Biochemist: The target is a DUF721 domain-containing protein from Candidatus Magasanikbacteria: MQTLGSLLNRPNQNRPLLKQVRAAMVVEAANEFISKTYGQGAENQARALYLKNGILTIACLSSVLAQEMRLREKELLRAVSAKFSPDTIKKVRYLA

The starting binder is a nanobody, numbered sequentially along its chain: QVQLQESGGGLVQPGGSLRLSCAASGSISSINNTGWYRQPPGKQREWVATIYSSGLIIYADSVKGRFAISRDNAKNTVYLQMNDLKPEDTAVYYCNARQGARSSWGQGTQVTVSS

Co-folded model of the target and the binder:
Amino acid sequence: MQTLGSLLNRPNQNRPLLKQVRAAMVVEAANEFISKTYGQGAENQARALYLKNGILTIACLSSVLAQEMRLREKELLRAVSAKFSPDTIKKVRYLA
Amino acid sequence: QVQLQESGGGLVQPGGSLRLSCAASGSISSINNTGWYRQPPGKQREWVATIYSSGLIIYADSVKGRFAISRDNAKNTVYLQMNDLKPEDTAVYYCNARQGARSSWGQGTQVTVSS
């Protein structure tokens, strides 16, 4: 009988679950980066929502903040790549 | 490392004005934003306004229309012009500069709005 732990450690059999957990960790890292980089006002007005098919979606309540984040998008990508694989985020989408 | 020095605080009557200054020195070329924060007596520090290196500006709702943030690049100084001051604006005001994820704070300057 396989334990629950052994099933979770078999990447091919648990690929959808591991992908969901990894995506959530990427979103958390992105939100940490936003808060630390852009300050408290920004964290109240922008939030990374989800990563799907390599696309990170960030909700922005301010078009001003979205513009600022686009200018520094490479810094976000570098910070996430340092913690995950280099192609984890293929594109960033800003919903204003 | 960035060193920040606030100045310009003081005692004013309601409806008065003050201009705060935040002079930056040290490794200032990598600053991506500078912001003003305030800590009212007995409360947590709260965000007031931010100016980004691009020139973009955002304000907290409580100060929109009364406060104006600006920057003089020649003097490496960020200002907070505070108009129509109210007793609830009483706080220690702090300057903050961010370089990527790294944050530097000034020592704070007291603003007291009282008759």

Structural biologist: Every structure and outcome here comes from computing and comparing predicted complexes, not from measurement.

Biochemist: Binder Ile31, in CDR1, has no steady target contact. Is swapping Ile31 to Asn likely to reinforce the interaction?

Structural biologist: No, it likely undermines it, so the starting design remains our template. The mutant cannot be placed reliably on the target, and the contacts don't explain why.

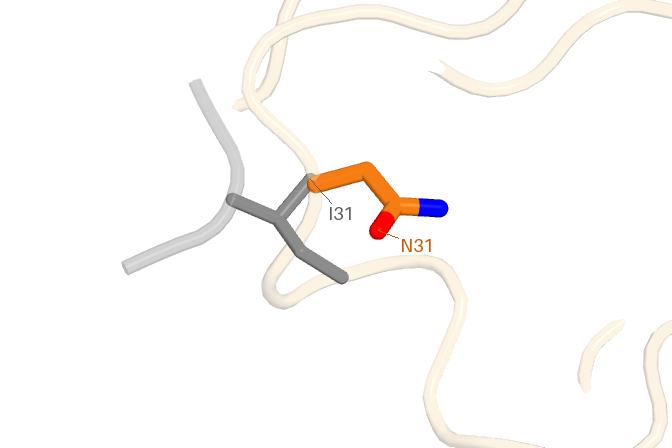
Ile31 to Asn, with the old side chain gray and the new one orange; target residues, otherwise blue, are too distant to appear. Only one of the repeated predictions is pictured each time, with dashes for its possible hydrogen bonds; the text goes by what most predictions agree on, which may be fewer bonds.

Biochemist: Next come Asn32 to Glu, Ser53 to Tyr, Leu56 to Val and Ala101 to Trp. Asn32 hydrogen-bonds to the target's Thr37 backbone and touches its Arg72, Leu56 meets its Val64, and the other two only graze it. What is expected?

Structural biologist: Binding is likely much impaired, with no dependable pose. None of the four swaps can be singled out.

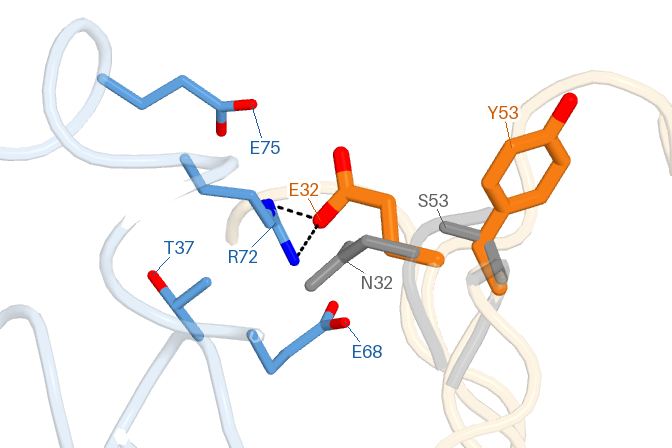
Asn32 to Glu and Ser53 to Tyr, with target Thr37, Glu68, Arg72 and Glu75.

Biochemist: Binder Asn33 hydrogen-bonds to the target's Thr37 backbone, while Ser53 brushes its Glu68 and Arg72. What affinity change is expected from Asn33 to Asp with Ser53 to Tyr?

Structural biologist: A large predicted decrease, and the binding mode becomes uncertain. Aspartate lacks asparagine's hydrogen-bond donor, which may matter, but the bulky tyrosine could also be responsible.

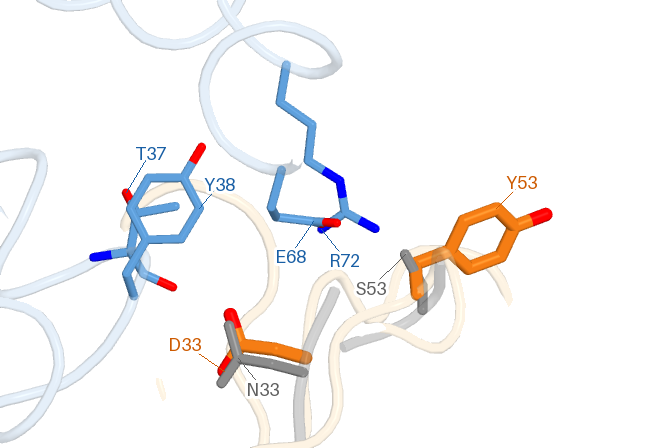
Asn33 to Asp and Ser53 to Tyr, with target Thr37, Tyr38, Glu68 and Arg72.

Biochemist: In CDR2, Tyr52 lies against target Tyr38 and Glu68 and hydrogen-bonds to the Tyr38 backbone. Does Tyr52 to Leu favor or disfavor binding?

Structural biologist: It disfavors predicted binding. No clear pose emerges; perhaps leucine cannot replace the ring's broad, flat packing surface.

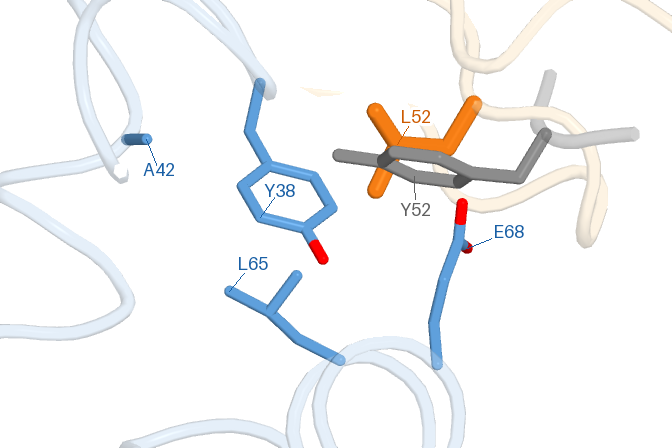
Tyr52 to Leu, with target Tyr38, Leu65 and Glu68.

Biochemist: In CDR3, Arg98 hydrogen-bonds to the target's Lys36 backbone and touches its Thr37 and Gly39. Does Arg98 to Lys improve on the template?

Structural biologist: No, modelled binding is on a par, and the template stays. Lysine keeps only the Gly39 contact, and binder Ile58 leaves target Gly41. That hydrogen bond seems dispensable, at least with a long, positive side chain here.

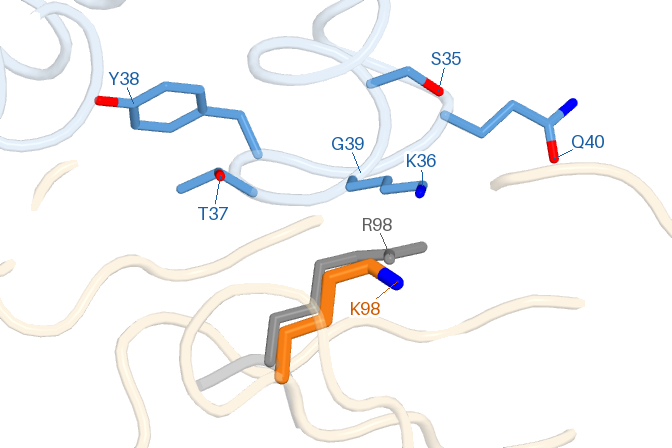
Arg98 to Lys, with target Lys36, Thr37 and Gly39.

Biochemist: Are Asn33 to Arg and Ser54 to Thr likely to reinforce the interaction? Asn33 bonds to the target's Thr37 backbone, and Ser54 touches and hydrogen-bonds to its Glu68.

Structural biologist: No, they likely undermine it badly, leaving no trustworthy placement. Arginine may be too long for a site so near the target backbone, though the swaps aren't separated here.

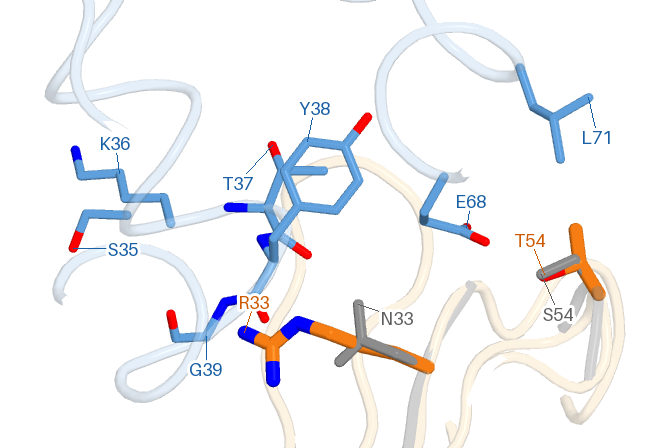
Asn33 to Arg and Ser54 to Thr, laid onto the template's pose, with target Thr37 and Glu68.

Biochemist: Take Asn33 to Asp, Tyr52 to Pro, Ser54 to Trp and Leu56 to Ile, replacing contacts with target Thr37, Tyr38, Glu68 and Val64. How should that compare?

Structural biologist: Binding is likely far weaker than the template's, and the pose is unresolved. Proline could distort CDR2 and tryptophan could crowd it, but the causes are entangled.

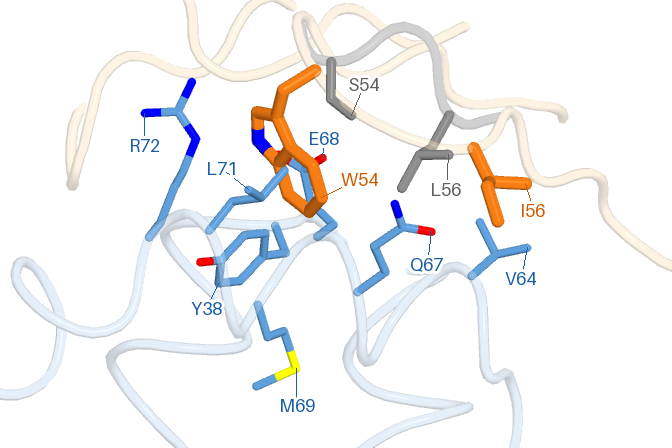
Leu56 to Ile and Ser54 to Trp, laid onto the template's pose, with target Val64, Gln67 and Glu68.

Biochemist: What should happen to affinity with Asn32 to Gln, Asn33 to Ser, Ser53 to Arg and Leu56 to Phe? Both asparagines bond to the target's Thr37 backbone, Ser53 skims its Glu68 and Arg72, and Leu56 meets its Val64.

Structural biologist: A large decrease is expected. With no reliable pose, I can only suggest that changing both asparagines' reach disrupts their backbone bonds.

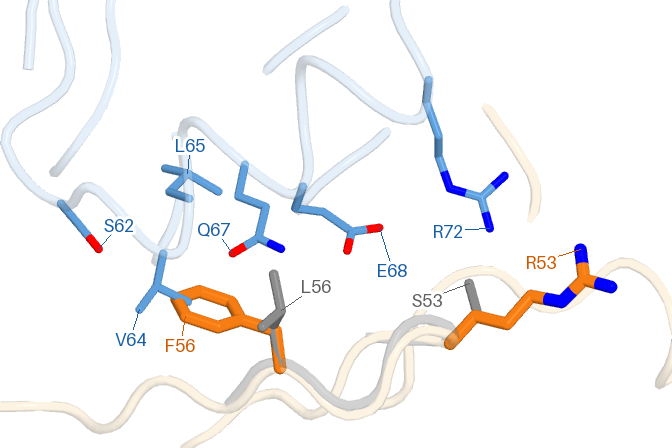
Leu56 to Phe and Ser53 to Arg, laid onto the template's pose, with target Val64, Glu68 and Arg72.

Biochemist: Do Tyr52 to Phe and Leu56 to Arg favor binding? The tyrosine contacts target Tyr38 and Glu68, and the leucine only target Val64.

Structural biologist: They favor it in the prediction, and this becomes the template. Phe52 loses the backbone hydrogen bond but keeps the packing. Arg56 still touches Val64, adding a hydrogen bond to target Gln67 and a salt bridge with Glu68. Its long stem and charged tip plausibly suit this partly greasy, partly acidic helix, although neither swap appears alone.

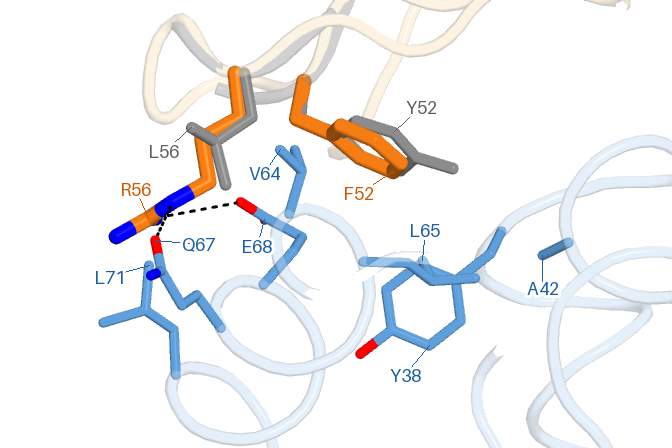
Leu56 to Arg and Tyr52 to Phe, with target Tyr38, Val64, Gln67 and Glu68.

Biochemist: Now Asn32 to Ile, Ser54 to Thr, Tyr59 to Asp and Gly100 to Met. In this template, Asn32 hydrogen-bonds to target Arg72 and Ser54 to target Glu68; the others hardly reach the target. Does binding improve?

Structural biologist: Yes, predicted binding improves, and all four carry forward. Ile32 rests on Arg72, Thr54 both bonds to and packs against Glu68, and Asp59 only grazes target Gln45. Met100 reaches target Phe33 and Glu75, and binder Arg98 gains target Tyr38. Added nonpolar contact may explain the gain, but the credit is shared.

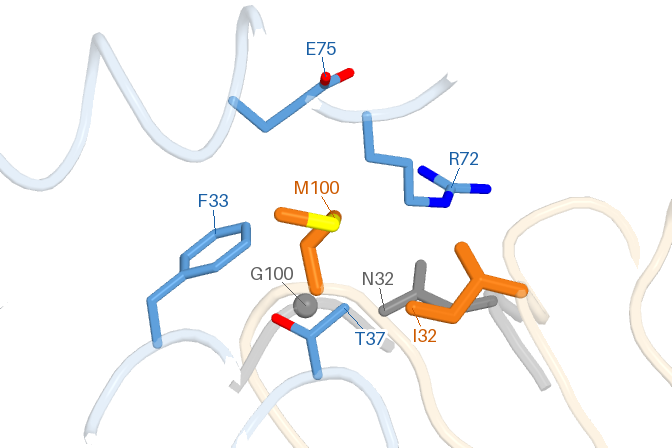
Gly100 to Met and Asn32 to Ile, with target Phe33, Thr37, Arg72 and Glu75.

Biochemist: With Thr54 on target Glu68 and Met100 on target Phe33 and Glu75, are Thr54 to Tyr and Met100 to Tyr likely to reinforce the interaction?

Structural biologist: No, it is likely severely undermined. The mutant finds no convincing pose, perhaps because one or both sites cannot accommodate a rigid ring.

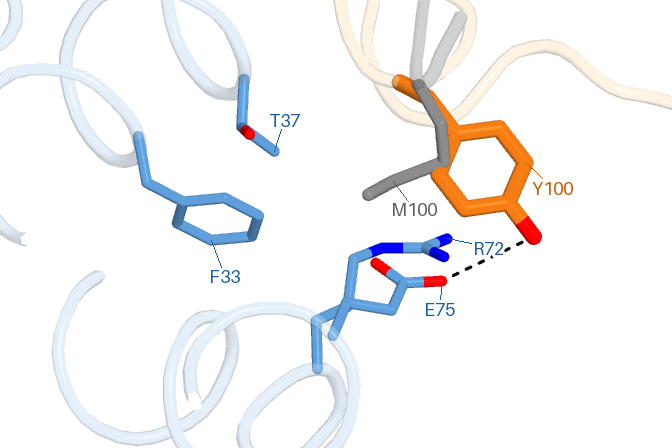
Met100 to Tyr, with target Phe33, Thr37, Arg72 and Glu75.

Biochemist: Give me the expected outcome of Asn33 to Gly, Phe52 to Tyr, Arg56 to Phe and Met100 to Gly. Their target partners include Thr37, Tyr38, Glu68 and Phe33, respectively.

Structural biologist: Binding is likely greatly impaired, and the placement is uncertain. The glycines remove two contacting side chains and phenylalanine cannot form a salt bridge, so several losses may add up.

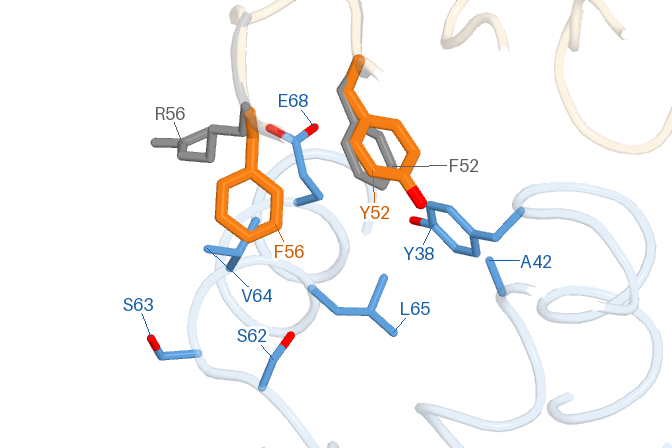
Arg56 to Phe and Phe52 to Tyr, laid onto the template's pose, with target Tyr38, Val64 and Glu68.

Biochemist: Binder Ile32 leans on target Arg72. What affinity change is expected from Ile32 to Leu?

Structural biologist: A computed decrease. Leucine keeps Arg72 and even adds target Thr37, so the contacts don't explain it. Isoleucine's branching near the backbone may suit the loop better.

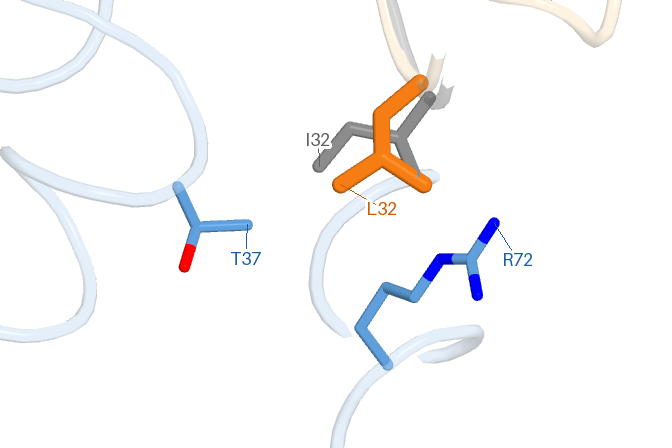
Ile32 to Leu, with target Thr37 and Arg72.

Biochemist: Binder Thr54 touches and hydrogen-bonds to target Glu68. Does Thr54 to Ala favor or disfavor binding?

Structural biologist: It is predicted to disfavor it. Alanine scarcely reaches Glu68, suggesting that threonine's hydroxyl, its packing or both contribute.

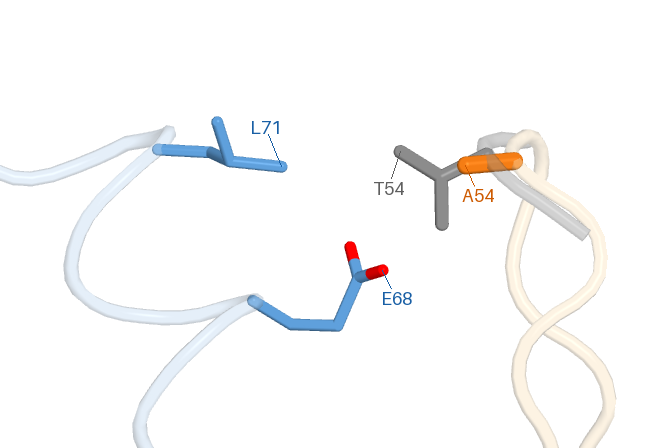
Thr54 to Ala, with target Glu68 and Leu71.

Biochemist: Does Ile32 to Lys, at the contact with target Arg72, improve on the template?

Structural biologist: No, modelled binding declines. Lysine still touches Arg72, but it lacks isoleucine's branched shape, and the two positive charges may also repel.

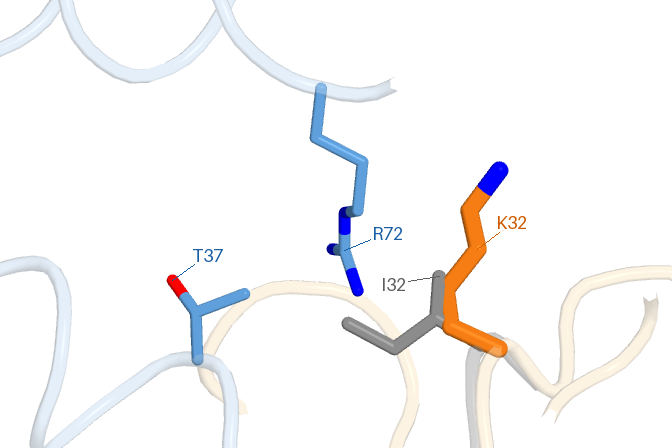
Ile32 to Lys, with target Thr37 and Arg72.

Biochemist: Binder Ile58 touches target Val64, while Arg98 bonds to the target's Lys36 backbone and lies against its Tyr38 and Gly39. Would Ile58 to Val with Arg98 to Pro reinforce the interaction?

Structural biologist: No, it is likely greatly undermined. Val58 keeps Val64, but Pro98 retains only Gly39, the nanobody shifts, and its Met100 loses target Phe33 and Glu75. Proline may reshape CDR3, though valine could contribute.

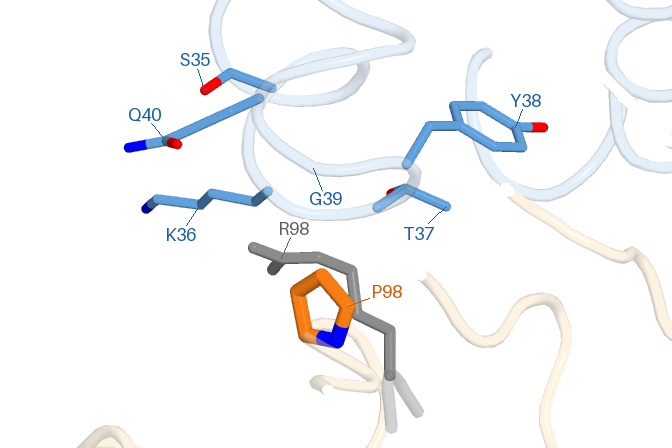
Arg98 to Pro, with target Lys36, Tyr38 and Gly39.

Biochemist: Binder Ser53 only brushes target Arg72. What is expected of Ser53 to Gln?

Structural biologist: Binding is likely comparable, so serine stays. Glutamine gains a hydrogen bond to Arg72, perhaps offset by the cost of immobilizing a flexible side chain and shedding its water.

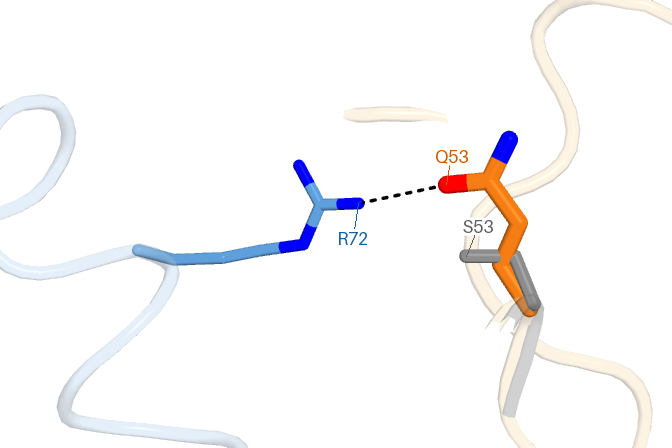
Ser53 to Gln, with target Arg72.

Biochemist: How should affinity change with Arg56 to Leu and Arg98 to Gln? The first arginine engages target Val64, Gln67 and Glu68, the second target Lys36, Tyr38 and Gly39.

Structural biologist: A decrease is predicted. Leu56 touches target Val64, Leu65 and Glu68 without the salt bridge or hydrogen bond, Gln98 makes only glancing contact, and binder Trp47 and Ile58 change partners. Losing either arginine could be responsible.

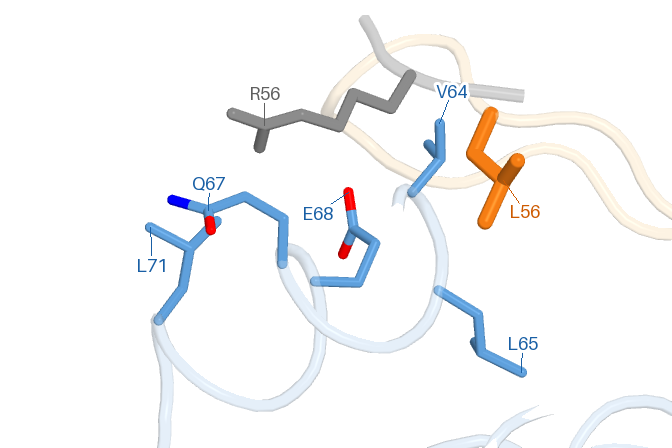
Arg56 to Leu, with target Val64, Leu65, Gln67 and Glu68.

Biochemist: Binder Ile58 sits against target Val64. Does Ile58 to Leu favor or disfavor binding?

Structural biologist: It favors predicted binding and is kept. Leucine still meets Val64, while the binder's framework residues Tyr37 and Trp47 gain contact with target Glu43, Tyr37 through a hydrogen bond. Trp47 leaves target Gly41 and Gln45, and binder Arg98 loses its bond to target Lys36. The benefit seems indirect, with leucine's shape perhaps letting the framework settle against that target loop.

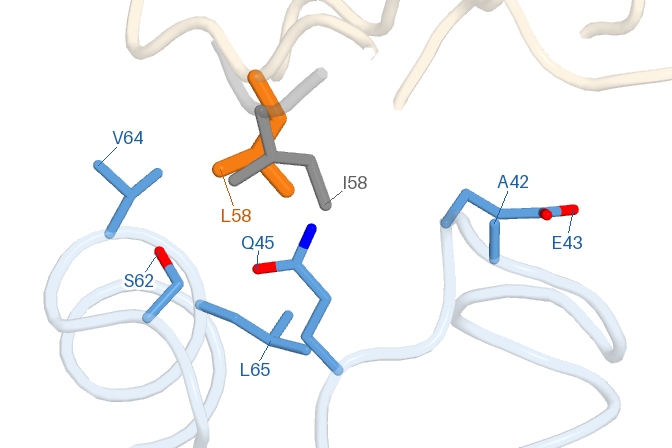
Ile58 to Leu, with target Ala42, Glu43, Gln45 and Val64.

Biochemist: Which design comes out best overall?

Structural biologist: That last mutant, which combines Asn32 to Ile, Tyr52 to Phe, Ser54 to Thr, Leu56 to Arg, Ile58 to Leu, Tyr59 to Asp and Gly100 to Met. Its predicted binding is far better than the starting design's, with moderate confidence in the interface.

Its sequence is: QVQLQESGGGLVQPGGSLRLSCAASGSISSIINTGWYRQPPGKQREWVATIFSTGRILDADSVKGRFAISRDNAKNTVYLQMNDLKPEDTAVYYCNARQMARSSWGQGTQVTVSS

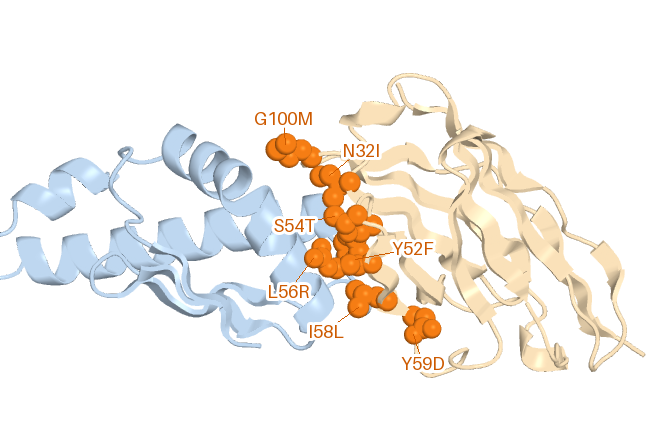
The final complex, with the target pale blue, the binder pale orange and side chains that differ from the start as orange spheres.

Biochemist: So what does this target want from a binder?

Structural biologist: Along the target helix bearing Val64, Gln67 and Glu68, the predictions favor a CDR2 with an aromatic ring at 52, a small hydroxyl side chain at 54, arginine at 56 and leucine at 58. In CDR1, they favor isoleucine over leucine or lysine at 32, against target Arg72. Binder Asn33 holds the target's Thr37 backbone; every mutant replacing it fares far worse, though always alongside other swaps.

In CDR3, they favor flexible, nonpolar methionine at 100 beside target Phe33, although its contribution is never isolated, and a long, positive side chain at 98. In the final model, Arg98 forms a salt bridge with target Glu43, which binder Tyr37 and Trp47 also engage.

The predictions argue against asparagine at binder position 31, leucine at 52 and alanine at 54. On the less direct evidence of combined swaps, they also discourage proline at 52 or 98, bulky rings at 54 or 100, and giving up both interface arginines.